Interviewer: The target is a minor capsid protein from Bacillaceae.

Target sequence: MIKPIPKRVLIHEVTYEEYAGNDGWGESYKEPVTLSNVLVQPVSNITRSNTAEEKIFKSLLFFDVVNSYASAEFTFTEKSKVTFEGQVMTVSKVNPCYAFTLHHYEVELT

Starting minibinder: DDDEDDEDLRSILLKLLRRIIERNNLDDAMRKEAEGWISKIEAAGDDEDAVISYARQFLSYLKENGLDDDPRFLIILAYLDDV

The two are predicted to dock like this:
Amino acid sequence: MIKPIPKRVLIHEVTYEEYAGNDGWGESYKEPVTLSNVLVQPVSNITRSNTAEEKIFKSLLFFDVVNSYASAEFTFTEKSKVTFEGQVMTVSKVNPCYAFTLHHYEVELT
Amino acid sequence: DDDEDDEDLRSILLKLLRRIIERNNLDDAMRKEAEGWISKIEAAGDDEDAVISYARQFLSYLKENGLDDDPRFLIILAYLDDV
């Protein structure tokens, strides 16, 4: 039995707009979905040397398959928009984490 | 296999700790020390008290070396506080 990420650290809520492609009029997005019981944390590297890869994103979003909640069906997709506390960020990478089965997502935001 | 991949705490702690090591720029000495702690947790097997004890000690090491700002540190702490 795989323990989900404890709900008490999943204290954030975001608005997620899944990228739907470019139709010649600009970028388009699907209807907003509320993702609740997530964790959004900035990535700090002040005390360490950086590579170009370490400066690609500003925050990580954690979504637990058991304890997090989505108001509608959604898929984590690169280029999607995540709005957290009025700040709009873009999904740059989706990192599933498997512990035998899919356990959670670690989503890189820029 | 004999590592009991469905052992939930040891497995998820190792995944998170390995990602901390992977996503941070450790010097050679820190990497060697970190891999040592990983090995102890792996060797603890089904001994959950040992897994918890080694994981707490590894977190102390990470904190002393300024790696407690990785978001996964907070998650691991929550797992350990629930036991």

Designer: The structures and binding effects here, however plausible, are computed rather than measured.

Interviewer: I'm tempted to drop the binder changes S11L, K15V and D27T. Would I miss a better binder?

Designer: Yes, predicted binding improves, and they enter the baseline. Unlike serine, L11 rests against target A99 and F100, a plausible hydrophobic gain. Position 15 stays peripheral, 27 has no steady contact, and binder R19 loses target P96 and C97. No single change can take the credit.

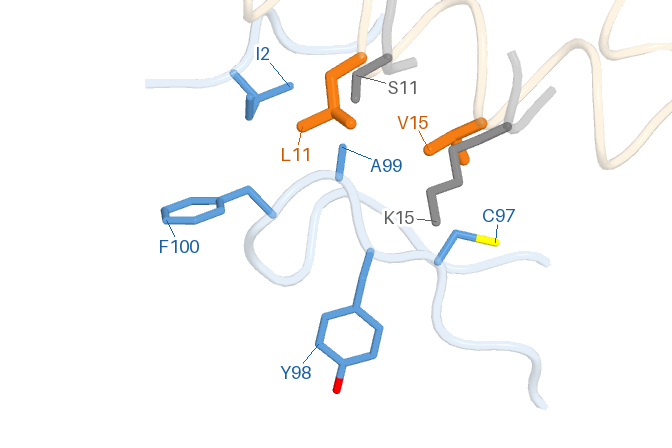
S11L and K15V, with old side chains gray and new ones orange, near target C97, Y98, A99 and F100 in blue. The close-ups each come from a single predicted structure, whose polar contacts are dashed; the text goes by what most predictions agree on, which may be fewer bonds.

Interviewer: Should I12T, R19V and N24I count as a gain of binding?

Designer: No, modelled binding falls sharply. V19 cannot keep the salt bridge to target E106, T12 leaves target H103 for I2 and the K3 backbone, and I24 finds no partner. The pose shifts too, blurring the cause.

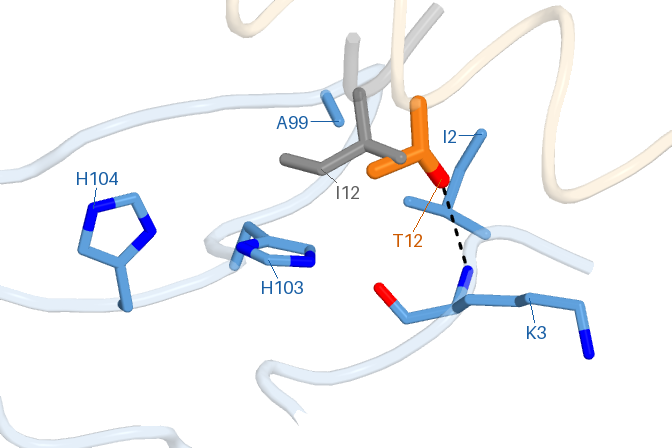
I12T beside target I2, K3 and H103.

Interviewer: How does R19I with P71S and D82A compare with the baseline?

Designer: Its predicted affinity falls short. I19 and A82 give up salt bridges to target E106 and R8, respectively, while S71 keeps target Q41 and F62 but loses L60. Any of these losses could matter.

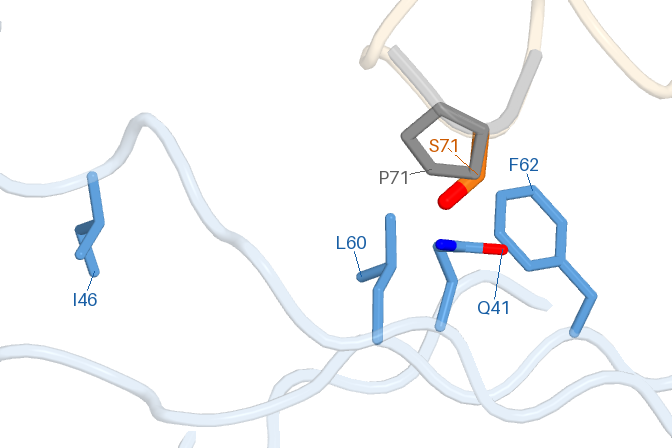
P71S near target Q41, L60 and F62.

Interviewer: Would dropping I12T, V15S and D82E cost me a better binder?

Designer: No, expected binding is far weaker. E82 trades the salt bridge with target R8 for contact with P6. T12 still meets target H103 and S15 remains marginal, so the contacts hardly explain so large a decline.

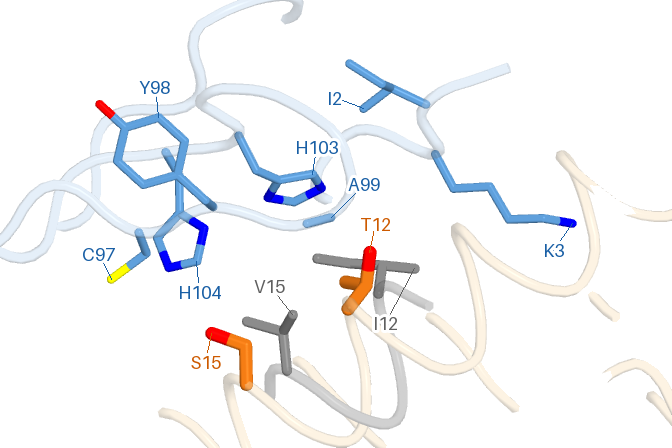
I12T and V15S near target C97, Y98 and H103.

Interviewer: Is V15H with N24Y a gain-of-binding variant?

Designer: No, it is predicted to lose binding. H15 reaches target C97 and hydrogen-bonds to E106, but Y24 has no steady partner. Binder R23 also loses its salt bridge to target E108, though the cause remains unclear.

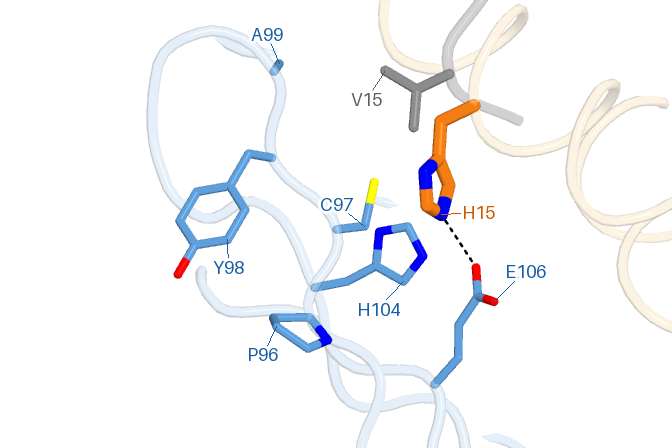
V15H beside target C97 and E106.

Interviewer: How do R19K, N24R and A78E compare?

Designer: They closely match the baseline in computed affinity and aren't kept. K19, still positive, preserves the bridge to target E106, and R24 only brushes target N45. E78 pairs with target R8 as binder D82 lets go, perhaps an even exchange.

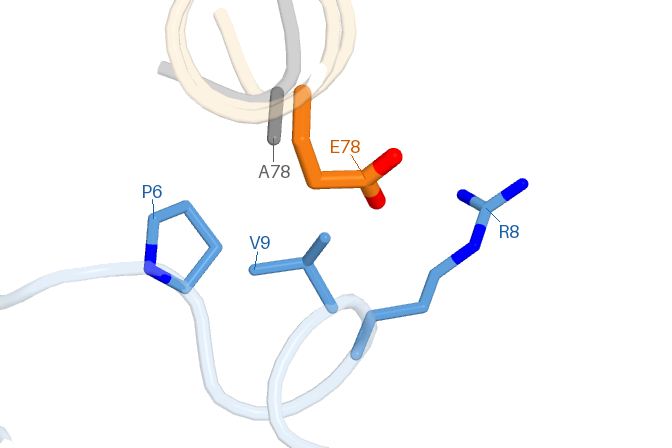
A78E beside target P6, R8 and V9.

Interviewer: If I skip D8M, L11D and R72W, am I missing an improvement?

Designer: No, predicted binding declines. M8 adds contact with target M1, but D11 loses target A99 and F100. W72 spreads over target L60 and F62, with a hydrogen bond replacing the salt bridge to E106. The added packing may not repay those losses.

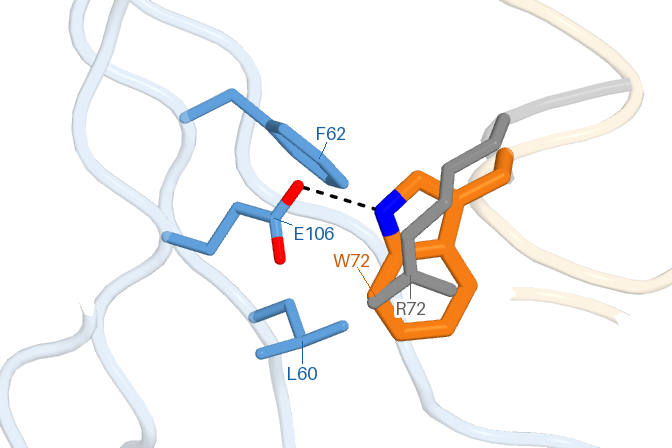
R72W near target L60, F62 and E106.

Interviewer: Do V15W, R19K and R72Q gain binding?

Designer: No, the modelled loss is large. W15 lies against target C97 and H104, but this time K19 only grazes target E106, and neutral Q72 offers it just a hydrogen bond. Losing charge pairing from both positions probably hurts.

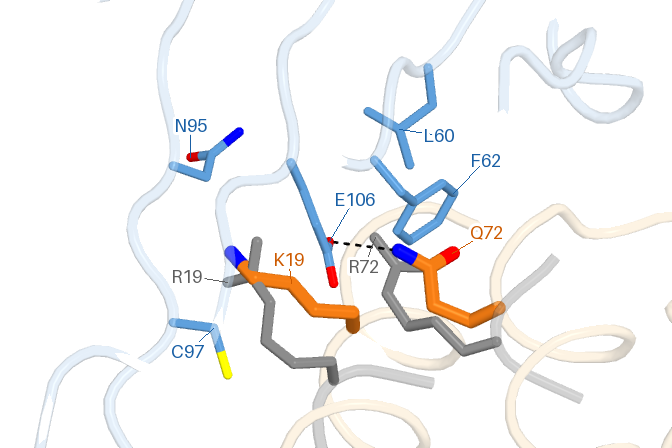
R72Q and R19K near target F62, N95 and E106.

Interviewer: Where do E48Q, A78L and Y79F stand against the baseline?

Designer: Far below it in predicted affinity. Without tyrosine's hydroxyl, F79 loses the hydrogen bonds to target H103 and the backbone of K3, P4 and I5. That is my main suspect, but L78 also loses target P6 and R8 while reaching V9. Position 48 has no steady contact either way.

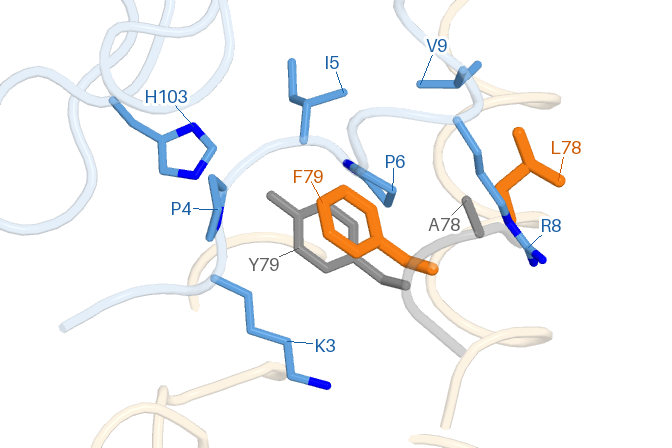
Y79F and A78L among target K3, P4, I5, P6, R8 and H103.

Interviewer: Would discarding V15H, L16A and D81E mean losing a better binder?

Designer: No, computed binding drops steeply, although H15 hydrogen-bonds to the target's Y98 backbone and E81 pairs with target R8. A16 loses only a faint touch on target H104. Shrinking that leucine might loosen the binder's own packing, but the contacts don't settle it.

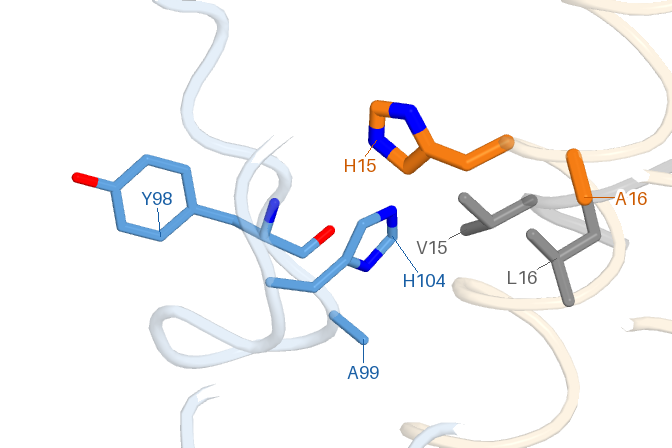
V15H and L16A near target Y98, A99 and H104.

Interviewer: Should I call V15T, L74I and A78S a gain?

Designer: No, a predicted loss. T15 stays marginal, I74 meets target Q41, and S78 adds target V9 to alanine's contacts. Nothing there clearly explains the decline.

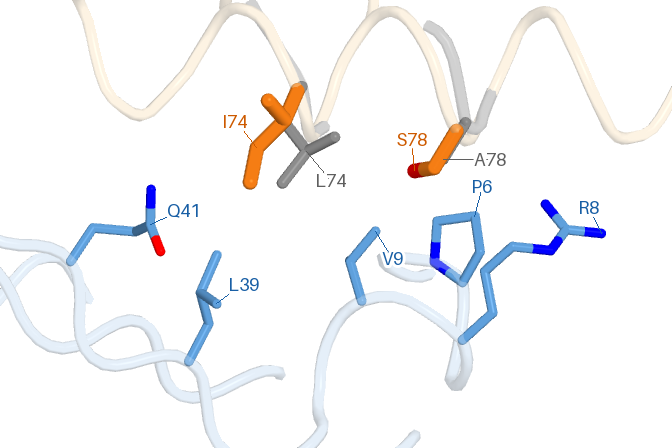
A78S and L74I near target P6, R8, V9 and Q41.

Interviewer: How does L74K alone compare?

Designer: It outperforms the baseline in modelled affinity and is carried forward. Leucine only skims target V9, while lysine lightly touches V9, L39 and Q41. A flexible, charged side chain may suit this rim, though such faint contacts reveal little.

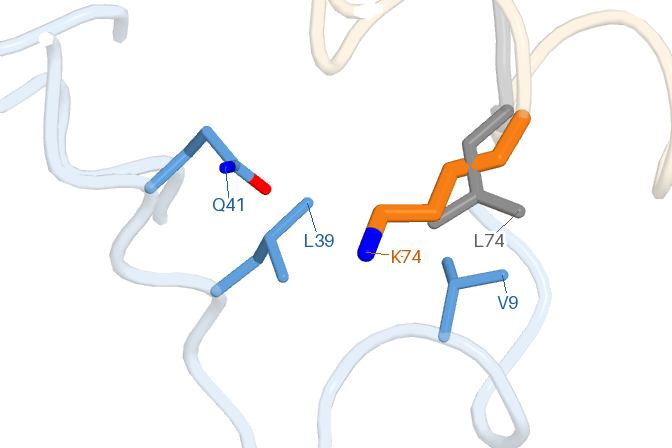
L74K beside target V9, L39 and Q41.

Interviewer: Suppose I drop E4P and A78R. Do I miss a better binder?

Designer: No, expected binding is much weaker. R78 puts a positive charge beside target R8, making repulsion a likely contributor. Binder P4 gives up only a glancing contact with target M1.

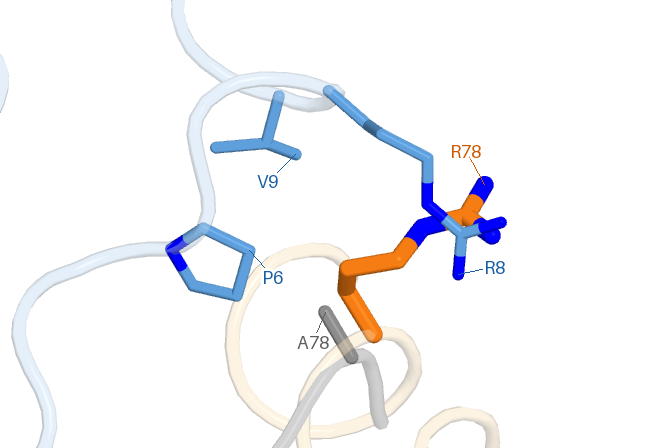
A78R beside target P6, R8 and V9.

Interviewer: Does D1S with D8S count as a gain?

Designer: Yes, predicted binding improves, and both join the baseline. Position 1 has no steady contact before or after, and S8 keeps target I2 but stops packing against M1. The contacts leave this gain unexplained.

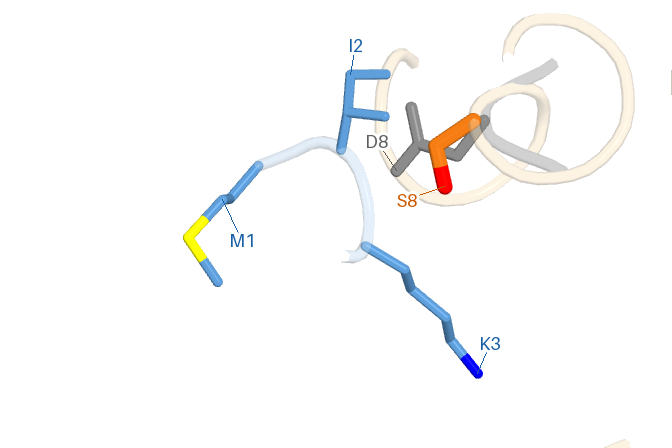
D8S near target M1, I2 and K3.

Interviewer: How does the step with D5M, R23E and N65Q measure up?

Designer: Computed affinity is about the same, so the baseline stays. M5 and Q65 have no steady partners. E23 replaces a salt bridge to target E108 with like charges, suggesting that bridge is dispensable, although added packing by binder R19 and R72 may compensate.

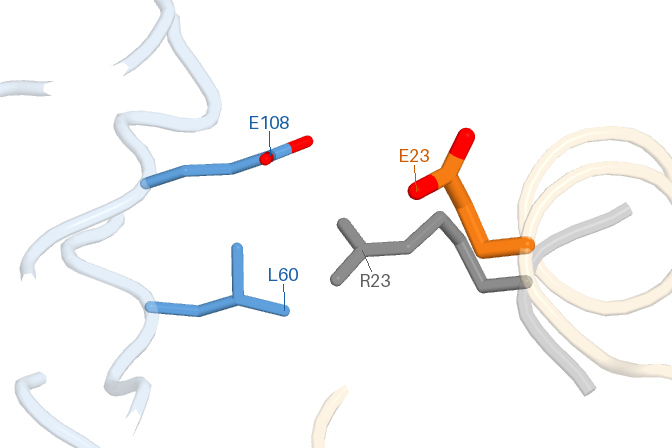
R23E near target L60 and E108.

Interviewer: Would leaving out R72F and I75K sacrifice an improvement?

Designer: No, predicted binding is far worse, and the variant can't be placed reliably. In the baseline, R72 pairs with target E106 and I75 nestles among target I5, L39 and F62. Removing that pairing while forcing a charge into a hydrophobic patch could explain it.

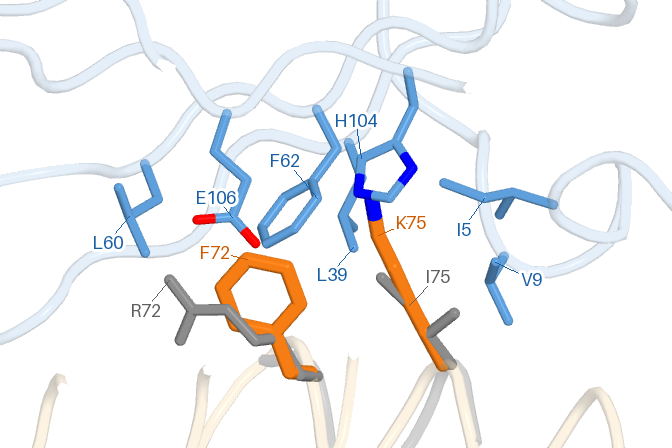
I75K and R72F laid onto the baseline's pose, near target I5, L39, F62 and E106.

Interviewer: Are L11E, I12A and E35L a gain?

Designer: Yes, modelled binding improves, and all are kept. Position 11 moves from target A99 and F100 to I2, and position 12 from target H103 to K3. Binder V15 now settles against target A99 and H103, and binder L9 against target K3. The smaller A12 may let the helix reseat, but it isn't tested alone. L35 makes no steady contact.

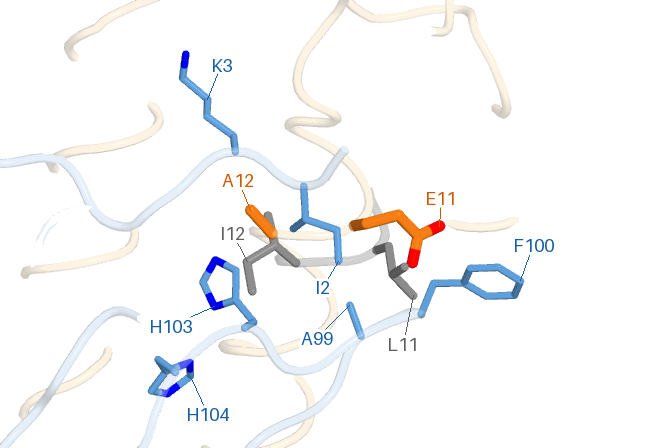
I12A and L11E near target I2, K3, A99, F100 and H103.

Interviewer: How does R19H compare with that baseline?

Designer: It falls short in predicted affinity. H19 keeps target C97, but the salt bridge to E106 becomes a hydrogen bond, and binder V15 slips off target H103. This isolated change suggests that position 19 needs reach and positive charge.

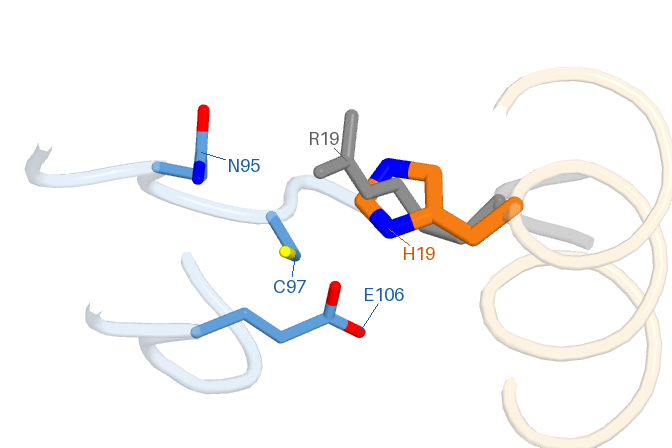
R19H near target N95, C97 and E106.

Interviewer: Which design is best overall?

Designer: The one carrying D1S, D8S, S11E, I12A, K15V, D27T, E35L and L74K, which is predicted to bind far better than the start.

Its sequence: SDDEDDESLREALLVLLRRIIERNNLTDAMRKEALGWISKIEAAGDDEDAVISYARQFLSYLKENGLDDDPRFKIILAYLDDV

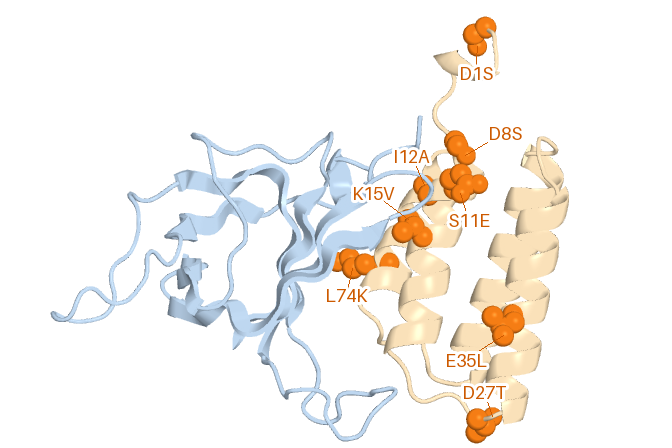
The final complex, with the target pale blue, the binder pale orange and side chains that differ from the start as orange spheres.

Interviewer: What does this target want from a binder?

Designer: The predictions favor long, positive side chains at binder positions 19 and 72, facing target E106. They favor hydrophobic I75 against target I5, L39 and F62, and tyrosine at 79, bonding to the target's N-terminal backbone and H103. Near target R8, alanine suits binder position 78, with an acid at 82, though glutamate at 78 appears able to take over that pairing. The best design also has compact A12 and V15 on its first helix and lysine at 74 on the rim.

They argue against stripping the charge from 19 or 72, burying one at 75, removing the hydroxyl at 79, or placing arginine beside target R8. Only L74K and R19H are tested alone, so the other preferences are inferred from combined changes.